# Side-chain replacements in a nanobody against a NifU N-terminal domain protein

The target is the NIF system FeS cluster assembly NifU N-terminal domain-containing protein from Gammaproteobacteria.

Target sequence: MNPYSVRVREYFAEAAHAGDVAGGVSVLVDEQDVCLQFSASAEGDRVGAMRFRARACPHVIAAAEAACAALEGRPAADLIEFSARDLMDNLSVPVEKTGRILVLEDAIRALGQQVATDTGP

Starting nanobody, numbered sequentially along the chain: QVQLVESGGGLVQAGGSLRLSCTASGRTFSILEMAWFRQAPGKEREFLATVLWTSGNAYYMDSVKGRFTISRDKGKNTVYLQMDSLKPEDTAVYYCTAFIYNGNFYDYWGQGTQVTVSS

Co-folded model of the target and the binder:
């Protein structure tokens, strides 16, 4: 069994970053059969915790989990510049679902902007 | 760039044990998962086991389930493969892999370490 062929199942079942960040910044998108929220704590110009909630296909949920695992603890600039292109290949996203992954990409970039501007009082 | 370095290979008698290690090093990166593959002479490369980095949850192929244990040490960026009850059929080059984000998502591969199990 090739790990690439089962990675969607692993990350969908893992969902270690499912949930909300209380008191954090958040972005909600609801389009193209994707209802997806990202939330994060802002720790200076960095992301502290990062979490998601989704009503979406397993590929979108797996992509959201992978993105949170990758970006948690990193500078807000990394979210603002985030590209989901590699996830389309790495998660074997069918061509008809790539638009859903771009919705996720836009949501993450918007979250990064909010983290960057939320310097606290 | 991220580099994976395996160690712990060698010669062992059938029924014996070995522990392989693989350490990821480089500039800023996030590990999402690490895995082990092997390739015996004249055979296709074979997936063995993977460990998800955040949770430590592990998944195994049936051929090694119960004999091999994958684990990780997040603080050392290191994955391990504990191989018990080794058989001559386990003789192969063992490769470490890692799914890593460093501005892009990419699967990295180590150079491999030889394991030889004598009867």
């Amino acid at each position: 069994m090739n790990p690439y062929s089962v990675r969607v199942r692993e990350y969908f079942a893992e969902a270690a970053h499912a949930g909300d960040v209380a008191g954090g910044v958040s972005v909600l998108v609801d389009e193209q059969d994707v209802c997806l929220q990202f939330s994060a704590s802002a720790e200076g110009d960095r992301v502290g915790a990062m979490r998601f909630r989704a009503r979406a296909c397993p590929h979108v949920i797996a992509a959201a989990e992978a993105a949170c695992a990758a970006l948690e603890g990193r500078p807000a600039a990394d979210l603002i510049e985030f590209s989901a292109r590699d996830l389309m290949d790495n998660l074997s996203v069918p061509v008809e679902k790539t638009g859903r992954i771009l919705v996720l990409e836009d949501a993450i970039r918007a979250l990064g902007q909010q983290v960057a501007t939320d310097t606290g009082p | 760039q991220v580099q994976l370095v395996e160690s712990g290979g060698g010669l062992v008698q059938a029924g014996g044990s070995l522990r392989l290690s693989c350490t990821a090093s480089g500039r800023t990166f996030s590990i999402l998962e690490m895995a082990w593959f092997r390739q015996a002479p004249g055979k296709e490369r074979e997936f063995l086991a993977t460990v998800l980095w955040t949770s430590g949850n592990a998944y195994y192929m049936d051929s090694v389930k119960g004999r091999f244990t994958i684990s990780r040490d997040k603080g050392k960026n290191t994955v391990y493969l504990q191989m018990d009850s080794l058989k001559p059929e386990d003789t192969a080059v063992y490769y470490c892999t890692a799914f890593i984000y460093n501005g892009n998502f990419y699967d990295y591969w180590g150079q491999g370490t030889q394991v030889t199990v004598s009867s």

Every structure and binding effect described here is computed, and none is measured.

## Round 1: L52G and N57Y

In the binder's CDR2, L52 rests against the target's E10, Y11 and E14, while N57 hydrogen-bonds to that same E14. Is binding lost with L52G and N57Y?

Prediction: Yes, binding declines sharply, and the starting design remains the running best.

The nanobody docks differently. G52 only grazes target F12 and A13, while Y57 lies among target F12, A15, A18, F52 and I61 and hydrogen-bonds to the backbone of A54. Removing leucine's side chain may undermine the original fit, though tyrosine's bulk could also be responsible.

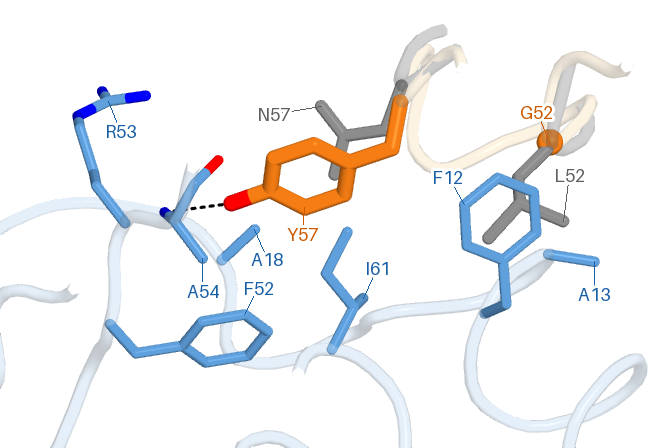
L52G and N57Y near target F12, A13, F52 and I61, with the old binder laid onto the new pose, old side chains in gray, new ones in orange and target residues in blue. These views use one predicted model apiece and draw its polar contacts as dashes; the text counts only contacts that most of the models share.

## Round 2: Y101R and N102E

In the binder's CDR3, Y101 contacts target A70, L71, R74 and F82, and N102 just brushes R74. Relative to the running best, is the Y101R and N102E variant a tighter or a looser binder?

Prediction: Much looser, so neither replacement is kept.

No reliable pose emerges. Two charges arrive beside a largely nonpolar patch, which may be a poor match, but this round cannot separate their effects.

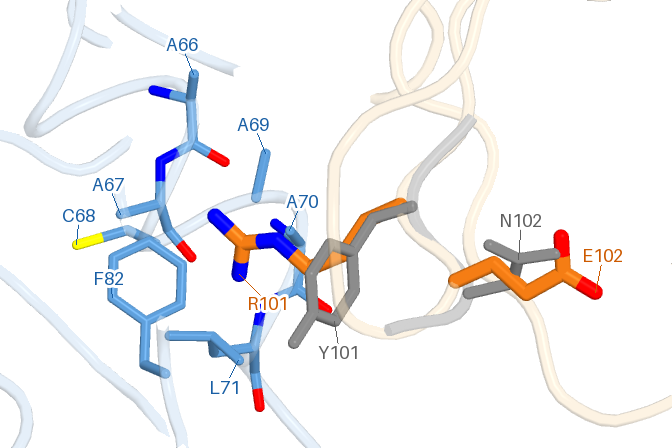
Y101R and N102E laid onto the earlier design's pose, near target A70, L71 and F82.

## Round 3: D107N

Binder D107, in CDR3, forms a salt bridge with target R7. True or false: with D107N, the binder no longer binds as well as the running best.

Prediction: False; it binds about as well, and the running best is unchanged.

N107 hydrogen-bonds to target R7 and N90, while binder F105 loses a backbone hydrogen bond to target D86. The neutral amide's bonds plausibly make up for the missing charge.

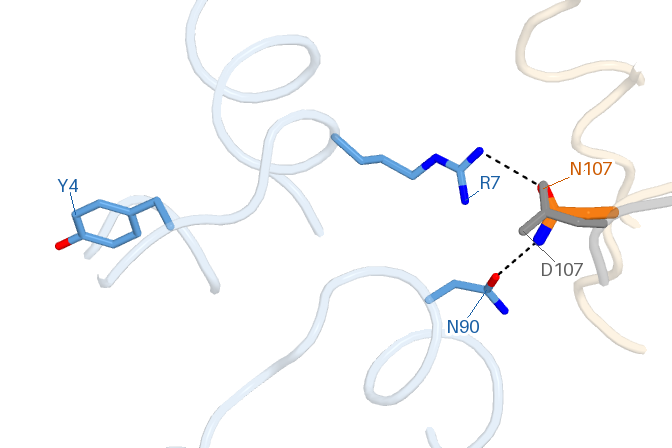
D107N with target Y4, R7 and N90.

## Round 4: F99Y

The binder's F99, also in CDR3, nestles against target R7, Y11 and N90. Does F99Y make the binder–target association less stable?

Prediction: Yes, association becomes less stable, and F99 stays.

Y99 keeps those neighbors and adds a hydrogen bond to target N90, so the contacts alone do not explain the decline. Perhaps the bond fails to repay the cost of stripping water from the hydroxyl.

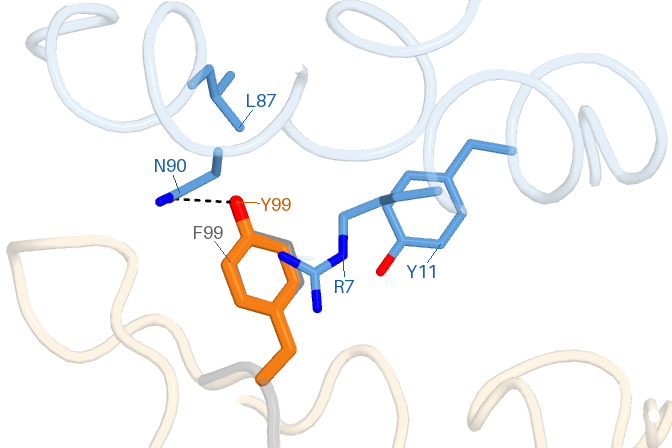
F99Y with target R7, Y11, L87 and N90.

## Round 5: F99I and D107N

Both binder residues meet target R7: F99 with its ring, which also touches Y11 and N90, and D107 with its charge. Is binding lost with F99I and D107N?

Prediction: Yes, binding declines steeply, and the pair is dropped.

The model cannot place the binder with confidence. Since D107N alone makes little difference, suspicion falls on isoleucine, whose short, branched side chain probably cannot stand in for a flat ring.

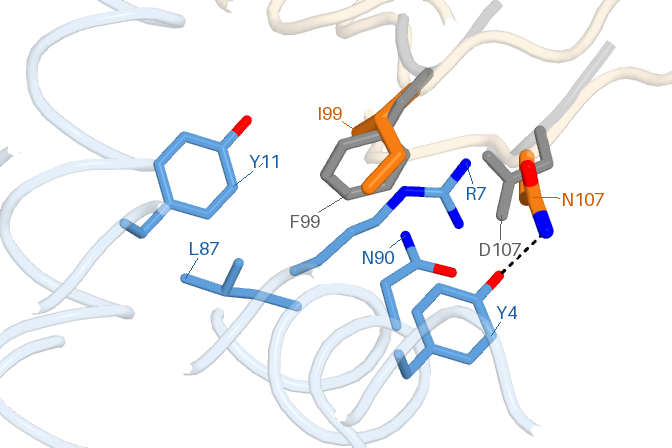
F99I and D107N with target R7, Y11 and N90.

## Round 6: F99W

Binder F99, lying against target R7, Y11 and N90, now becomes tryptophan. Is the F99W variant a tighter or a looser binder than the running best?

Prediction: Tighter. It becomes the running best.

W99 keeps the old contacts, reaches target A66 and L87, and hydrogen-bonds to N90. Binder L32 also gains a backbone hydrogen bond to target Y11. Tyrosine bonds to N90 too and fares worse, so the likelier advantage is that the larger ring fills more nonpolar space between the target's helices.

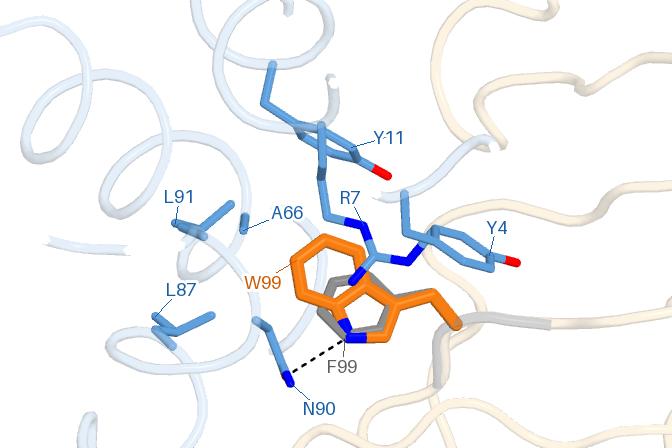
F99W with target R7, Y11, A66, L87 and N90.

## Round 7: N57R and D107N

Binder N57 hydrogen-bonds to target E14, and binder D107 pairs with target R7 and now also touches Y4. True or false: with N57R and D107N, the binder no longer binds as well as the running best.

Prediction: True, it binds less well, and neither is adopted.

R57 bonds to the backbone of target A13 instead of E14. N107 hydrogen-bonds to target Y4 and R7, and W99 extends to target L91. A salt bridge disappears and the arginine supplies no new one, which may explain the loss.

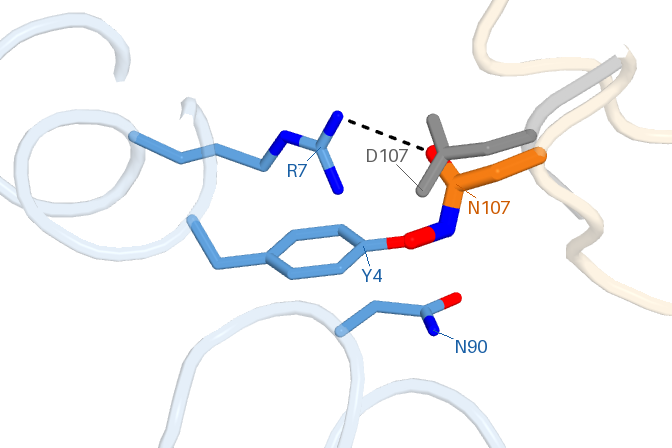
D107N with target Y4, R7 and N90.

## Round 8: N57R

This time the only change is to binder N57, the hydrogen-bond partner of target E14. Does N57R make the association less stable?

Prediction: No, stability is about the same, and the F99W design remains the running best.

R57 forms a salt bridge with target E14, and W99 again reaches target L91. Charge pairs near the surface often earn little because water competes for them. The comparison with round 7 suggests that D107N is costly in that particular combination.

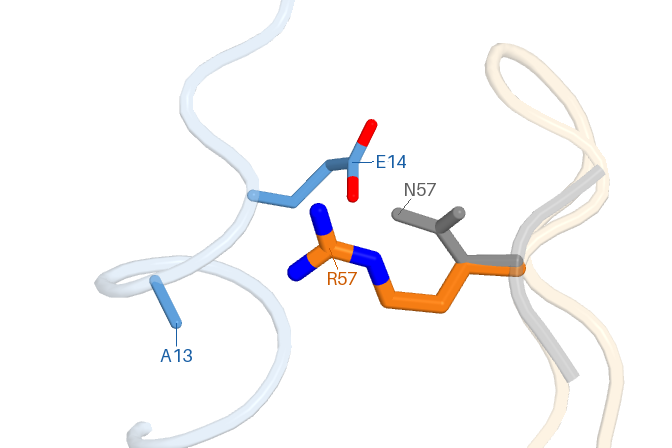
N57R with target A13 and E14.

## Round 9: E33F and T54K

In the binder's CDR1, E33 makes a salt bridge with target R7 but sits near the like charge of target E10. In CDR2, T54 leans on target A16 and H17. Is binding lost with E33F and T54K?

Prediction: Yes, binding falls a long way, and both are discarded.

There is no dependable pose to inspect. Phenylalanine cannot pair with R7's charge, and lysine is much longer than threonine, so either could be at fault.

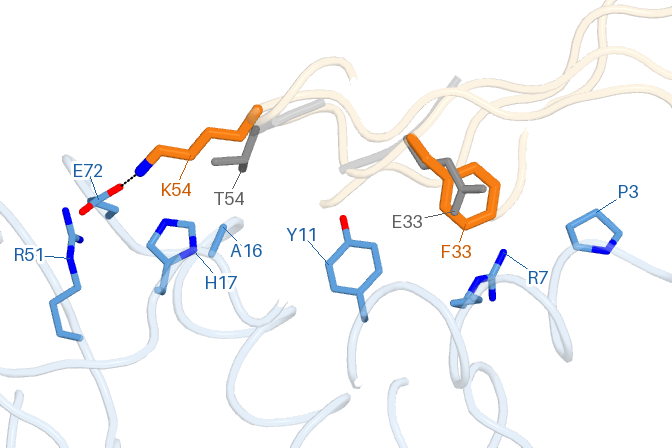
E33F and T54K with target R7, Y11, A16 and H17.

## Round 10: E33D and D107N

Binder E33 and D107 both form salt bridges with target R7. E33 is also close to target E10, and D107 touches target Y4. Does the variant with E33D and D107N bind more tightly or more loosely than the running best?

Prediction: More tightly. Both join W99 in the new running best.

D33 keeps the salt bridge, hydrogen-bonds to target Y11 and no longer crowds E10. N107 bonds to target R7 and N90. Binder Y59 and W99 gain target V6 and L91 respectively, while binder L32 leaves target A66. The shorter acid may ease repulsion, but E33D is not tested alone, so credit goes to the pair.

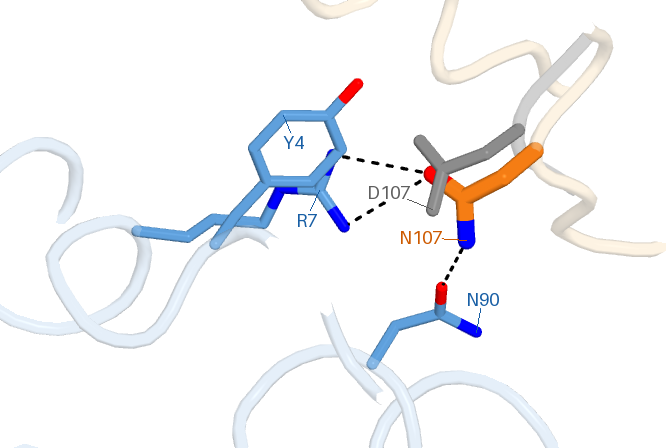
D107N with target Y4, R7 and N90.

## Round 11: N57R and N102R

Binder N57 still hydrogen-bonds to target E14, and binder N102 makes only glancing contact with target R74. True or false: with N57R and N102R, the binder no longer binds as well as the running best.

Prediction: False; it binds better now, and both are carried forward.

R57 forms a salt bridge with target E10 this time, while R102 finds no lasting partner. Binder D33 settles against target Y11, and binder N104 contacts and hydrogen-bonds to target D86 as F105 leaves it. Added positive charge may suit this acidic target, but arginine 57 brings no gain in earlier backgrounds, and neither replacement can be credited alone.

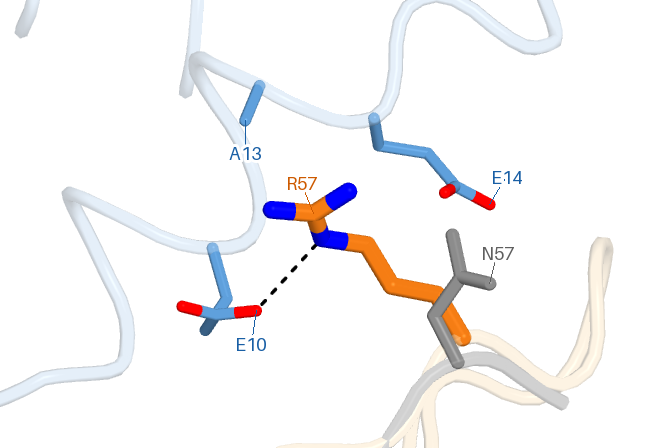
N57R with target E10, A13 and E14.

## Round 12: W99F and N107S

Binder W99 spans target R7, Y11, A66, L87, N90 and L91, with a hydrogen bond to N90. Binder N107 touches target P3 and bonds to R7, N90 and the backbone of M1. Do W99F and N107S make the association less stable?

Prediction: Yes, much less stable, so W99 and N107 stay.

F99 touches only target R7, L87 and N90, and S107 bonds only to N90. Binder S30 lets go of target A70. Binder S55 and R57 gain contact with target E14, and F105 with D86, but this apparently cannot offset shrinking two well-connected side chains.

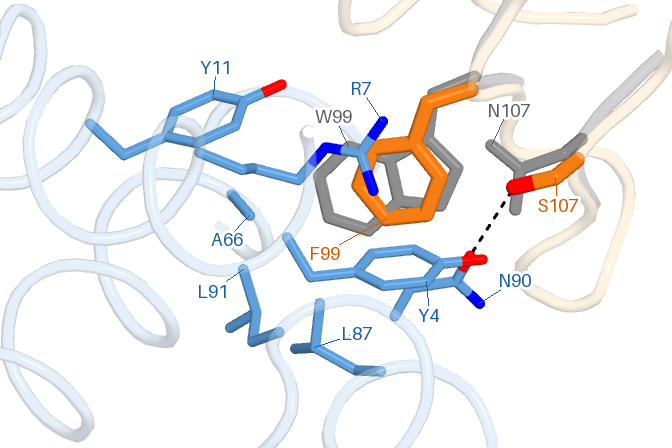
W99F and N107S with target R7, Y11, L87 and N90.

## Round 13: T54K

Binder T54 sits against A16 and H17, in a loop of the target. Is binding lost with T54K alone?

Prediction: Yes, binding declines, and T54 is retained.

K54 touches and hydrogen-bonds to target H17 and forms a salt bridge with E72, but it leaves A16 and approaches the positive R51. Binder D33 loses its snug contact with target Y11, and S55 its backbone bond to target E14. Repulsion and a disturbed fit probably outweigh the new bonds.

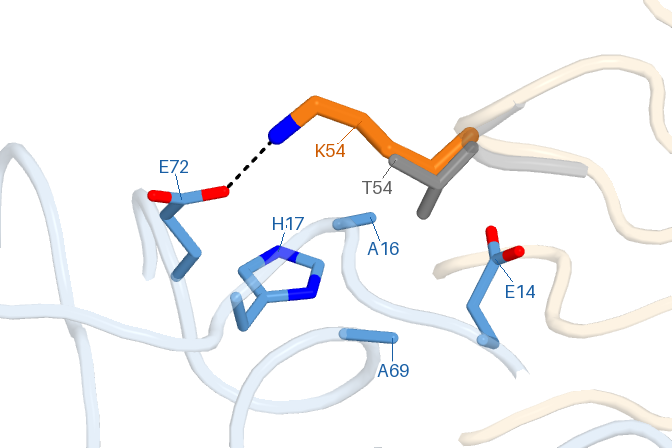
T54K with target A16, H17 and E72.

## Round 14: S55T and N107D

In CDR2, binder S55 hydrogen-bonds to target E14 through both side chain and backbone. Binder N107 contacts target M1, P3, R7 and N90. Is the S55T and N107D variant a tighter or a looser binder than the running best?

Prediction: Far looser, and the running best stands.

The docking is too uncertain to read. Threonine's extra methyl might crowd the loop, or aspartate might disrupt the bonds around position 107. Earlier designs accommodate D107, so it is not unsuitable in itself.

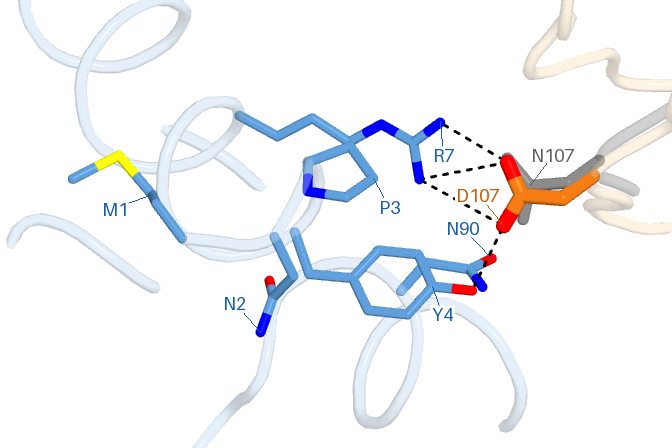
N107D with target M1, P3, R7 and N90.

## Round 15: F105I

The ring of binder F105, in CDR3, lies against target A70, F82 and L87. True or false: with F105I, the binder no longer binds as well as the running best.

Prediction: True, it binds far less well, and F105 stays.

I105 keeps target A70 and L87 but misses F82. Binder S30, D33 and T54 also lose close contact with target A70, Y11 and A16 respectively. Being nonpolar seems insufficient here; the ring's reach and shape probably help seat the whole binder.

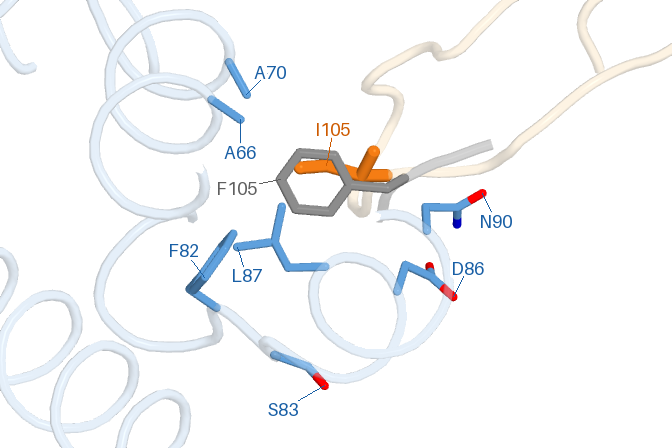
F105I with target A70, F82 and L87.

## Round 16: L52W

Binder L52 fits against E10, Y11 and E14 on one face of a target helix. Does L52W make the association less stable?

Prediction: Yes, markedly less stable, so L52 is kept.

W52 touches target E10 and Y11 but not E14. Binder D33 and Y59 lose their close fit to target Y11 and E10. In exchange, binder S30, R57 and N107 gain a hydrogen bond to target R74, a salt bridge with E14 and contact with Y4, respectively. The bulky ring likely displaces its neighbors from a site that leucine already fills.

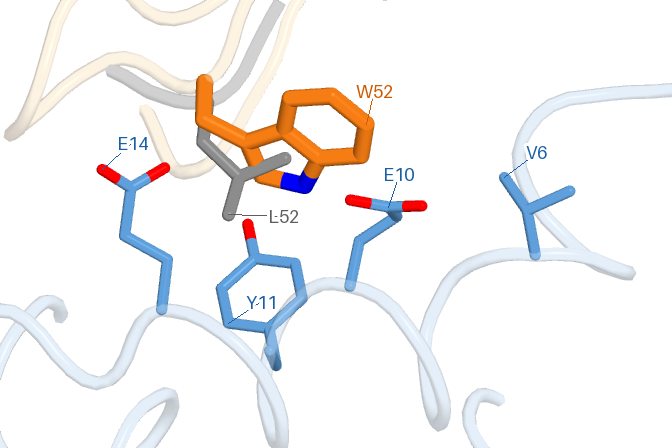
L52W with target E10, Y11 and E14.

## Round 17: Y101R

Binder Y101 now covers target A70, L71 and R74. Is binding lost with Y101R alone?

Prediction: Yes, binding declines severely, and Y101 stays.

As in round 2, no trustworthy pose results, this time without N102E. Arginine probably fails by removing a ring from a nonpolar surface and bringing positive charge near target R74.

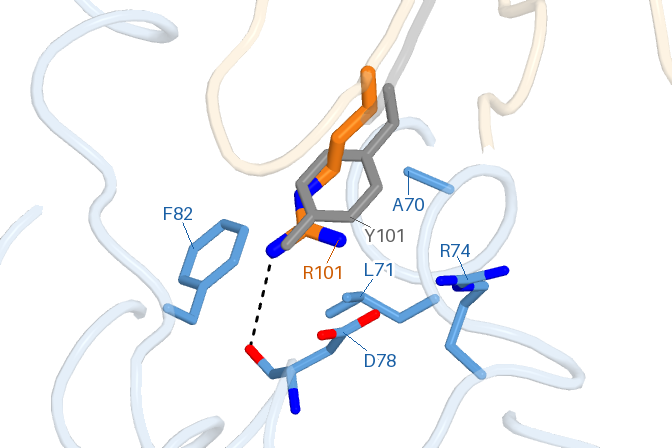
Y101R with target A70, L71, R74 and F82.

## What does this target want from a binder?

The best design overall comes from round 11 and carries E33D, N57R, F99W, N102R and D107N. It is predicted to bind far better than the start, with a confidently modelled interface.

Final sequence: QVQLVESGGGLVQAGGSLRLSCTASGRTFSILDMAWFRQAPGKEREFLATVLWTSGRAYYMDSVKGRFTISRDKGKNTVYLQMDSLKPEDTAVYYCTAWIYRGNFYNYWGQGTQVTVSS

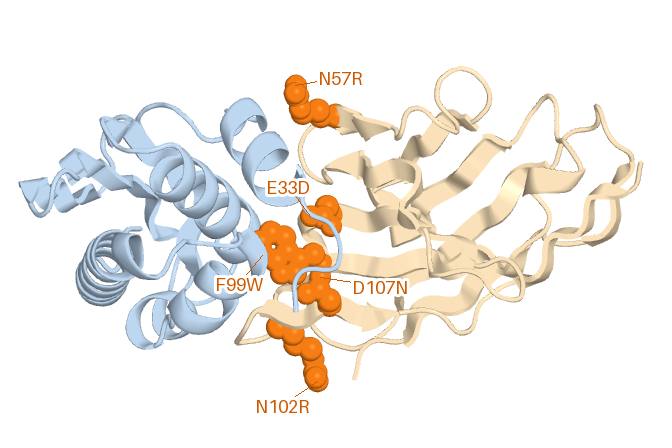
The whole final complex, with the target in pale blue, the binder in pale orange and side chains that differ from the start as orange spheres.

The predictions favor an aromatic core in the binder's CDR3: tryptophan at 99, reaching from target R7 and Y11 to A66, L87 and L91; tyrosine at 101, over target A70 and L71; and phenylalanine at 105, against target F82 and L87. In CDR2, they favor a medium-sized nonpolar leucine at 52 and a compact threonine at 54, with S55 bonding to target E14.

Around target R7, the favored pairing is a short acid at binder 33 and a neutral amide at 107. Arginines at binder 57 and 102 help as a pair, although only R57 has a steady partner, target E10. The binder's framework residues F37, F47 and W109 also meet the target's N-terminal P3 and Y4 region, but their contribution is untested.

The predictions argue against trading the CDR3 rings for branched or charged side chains, and against tyrosine at binder 99, tryptophan at 52 and lysine at 54. An extra hydrogen bond or salt bridge is no guarantee of better predicted binding, and a replacement that does nothing alone can belong to either a better or a worse combination.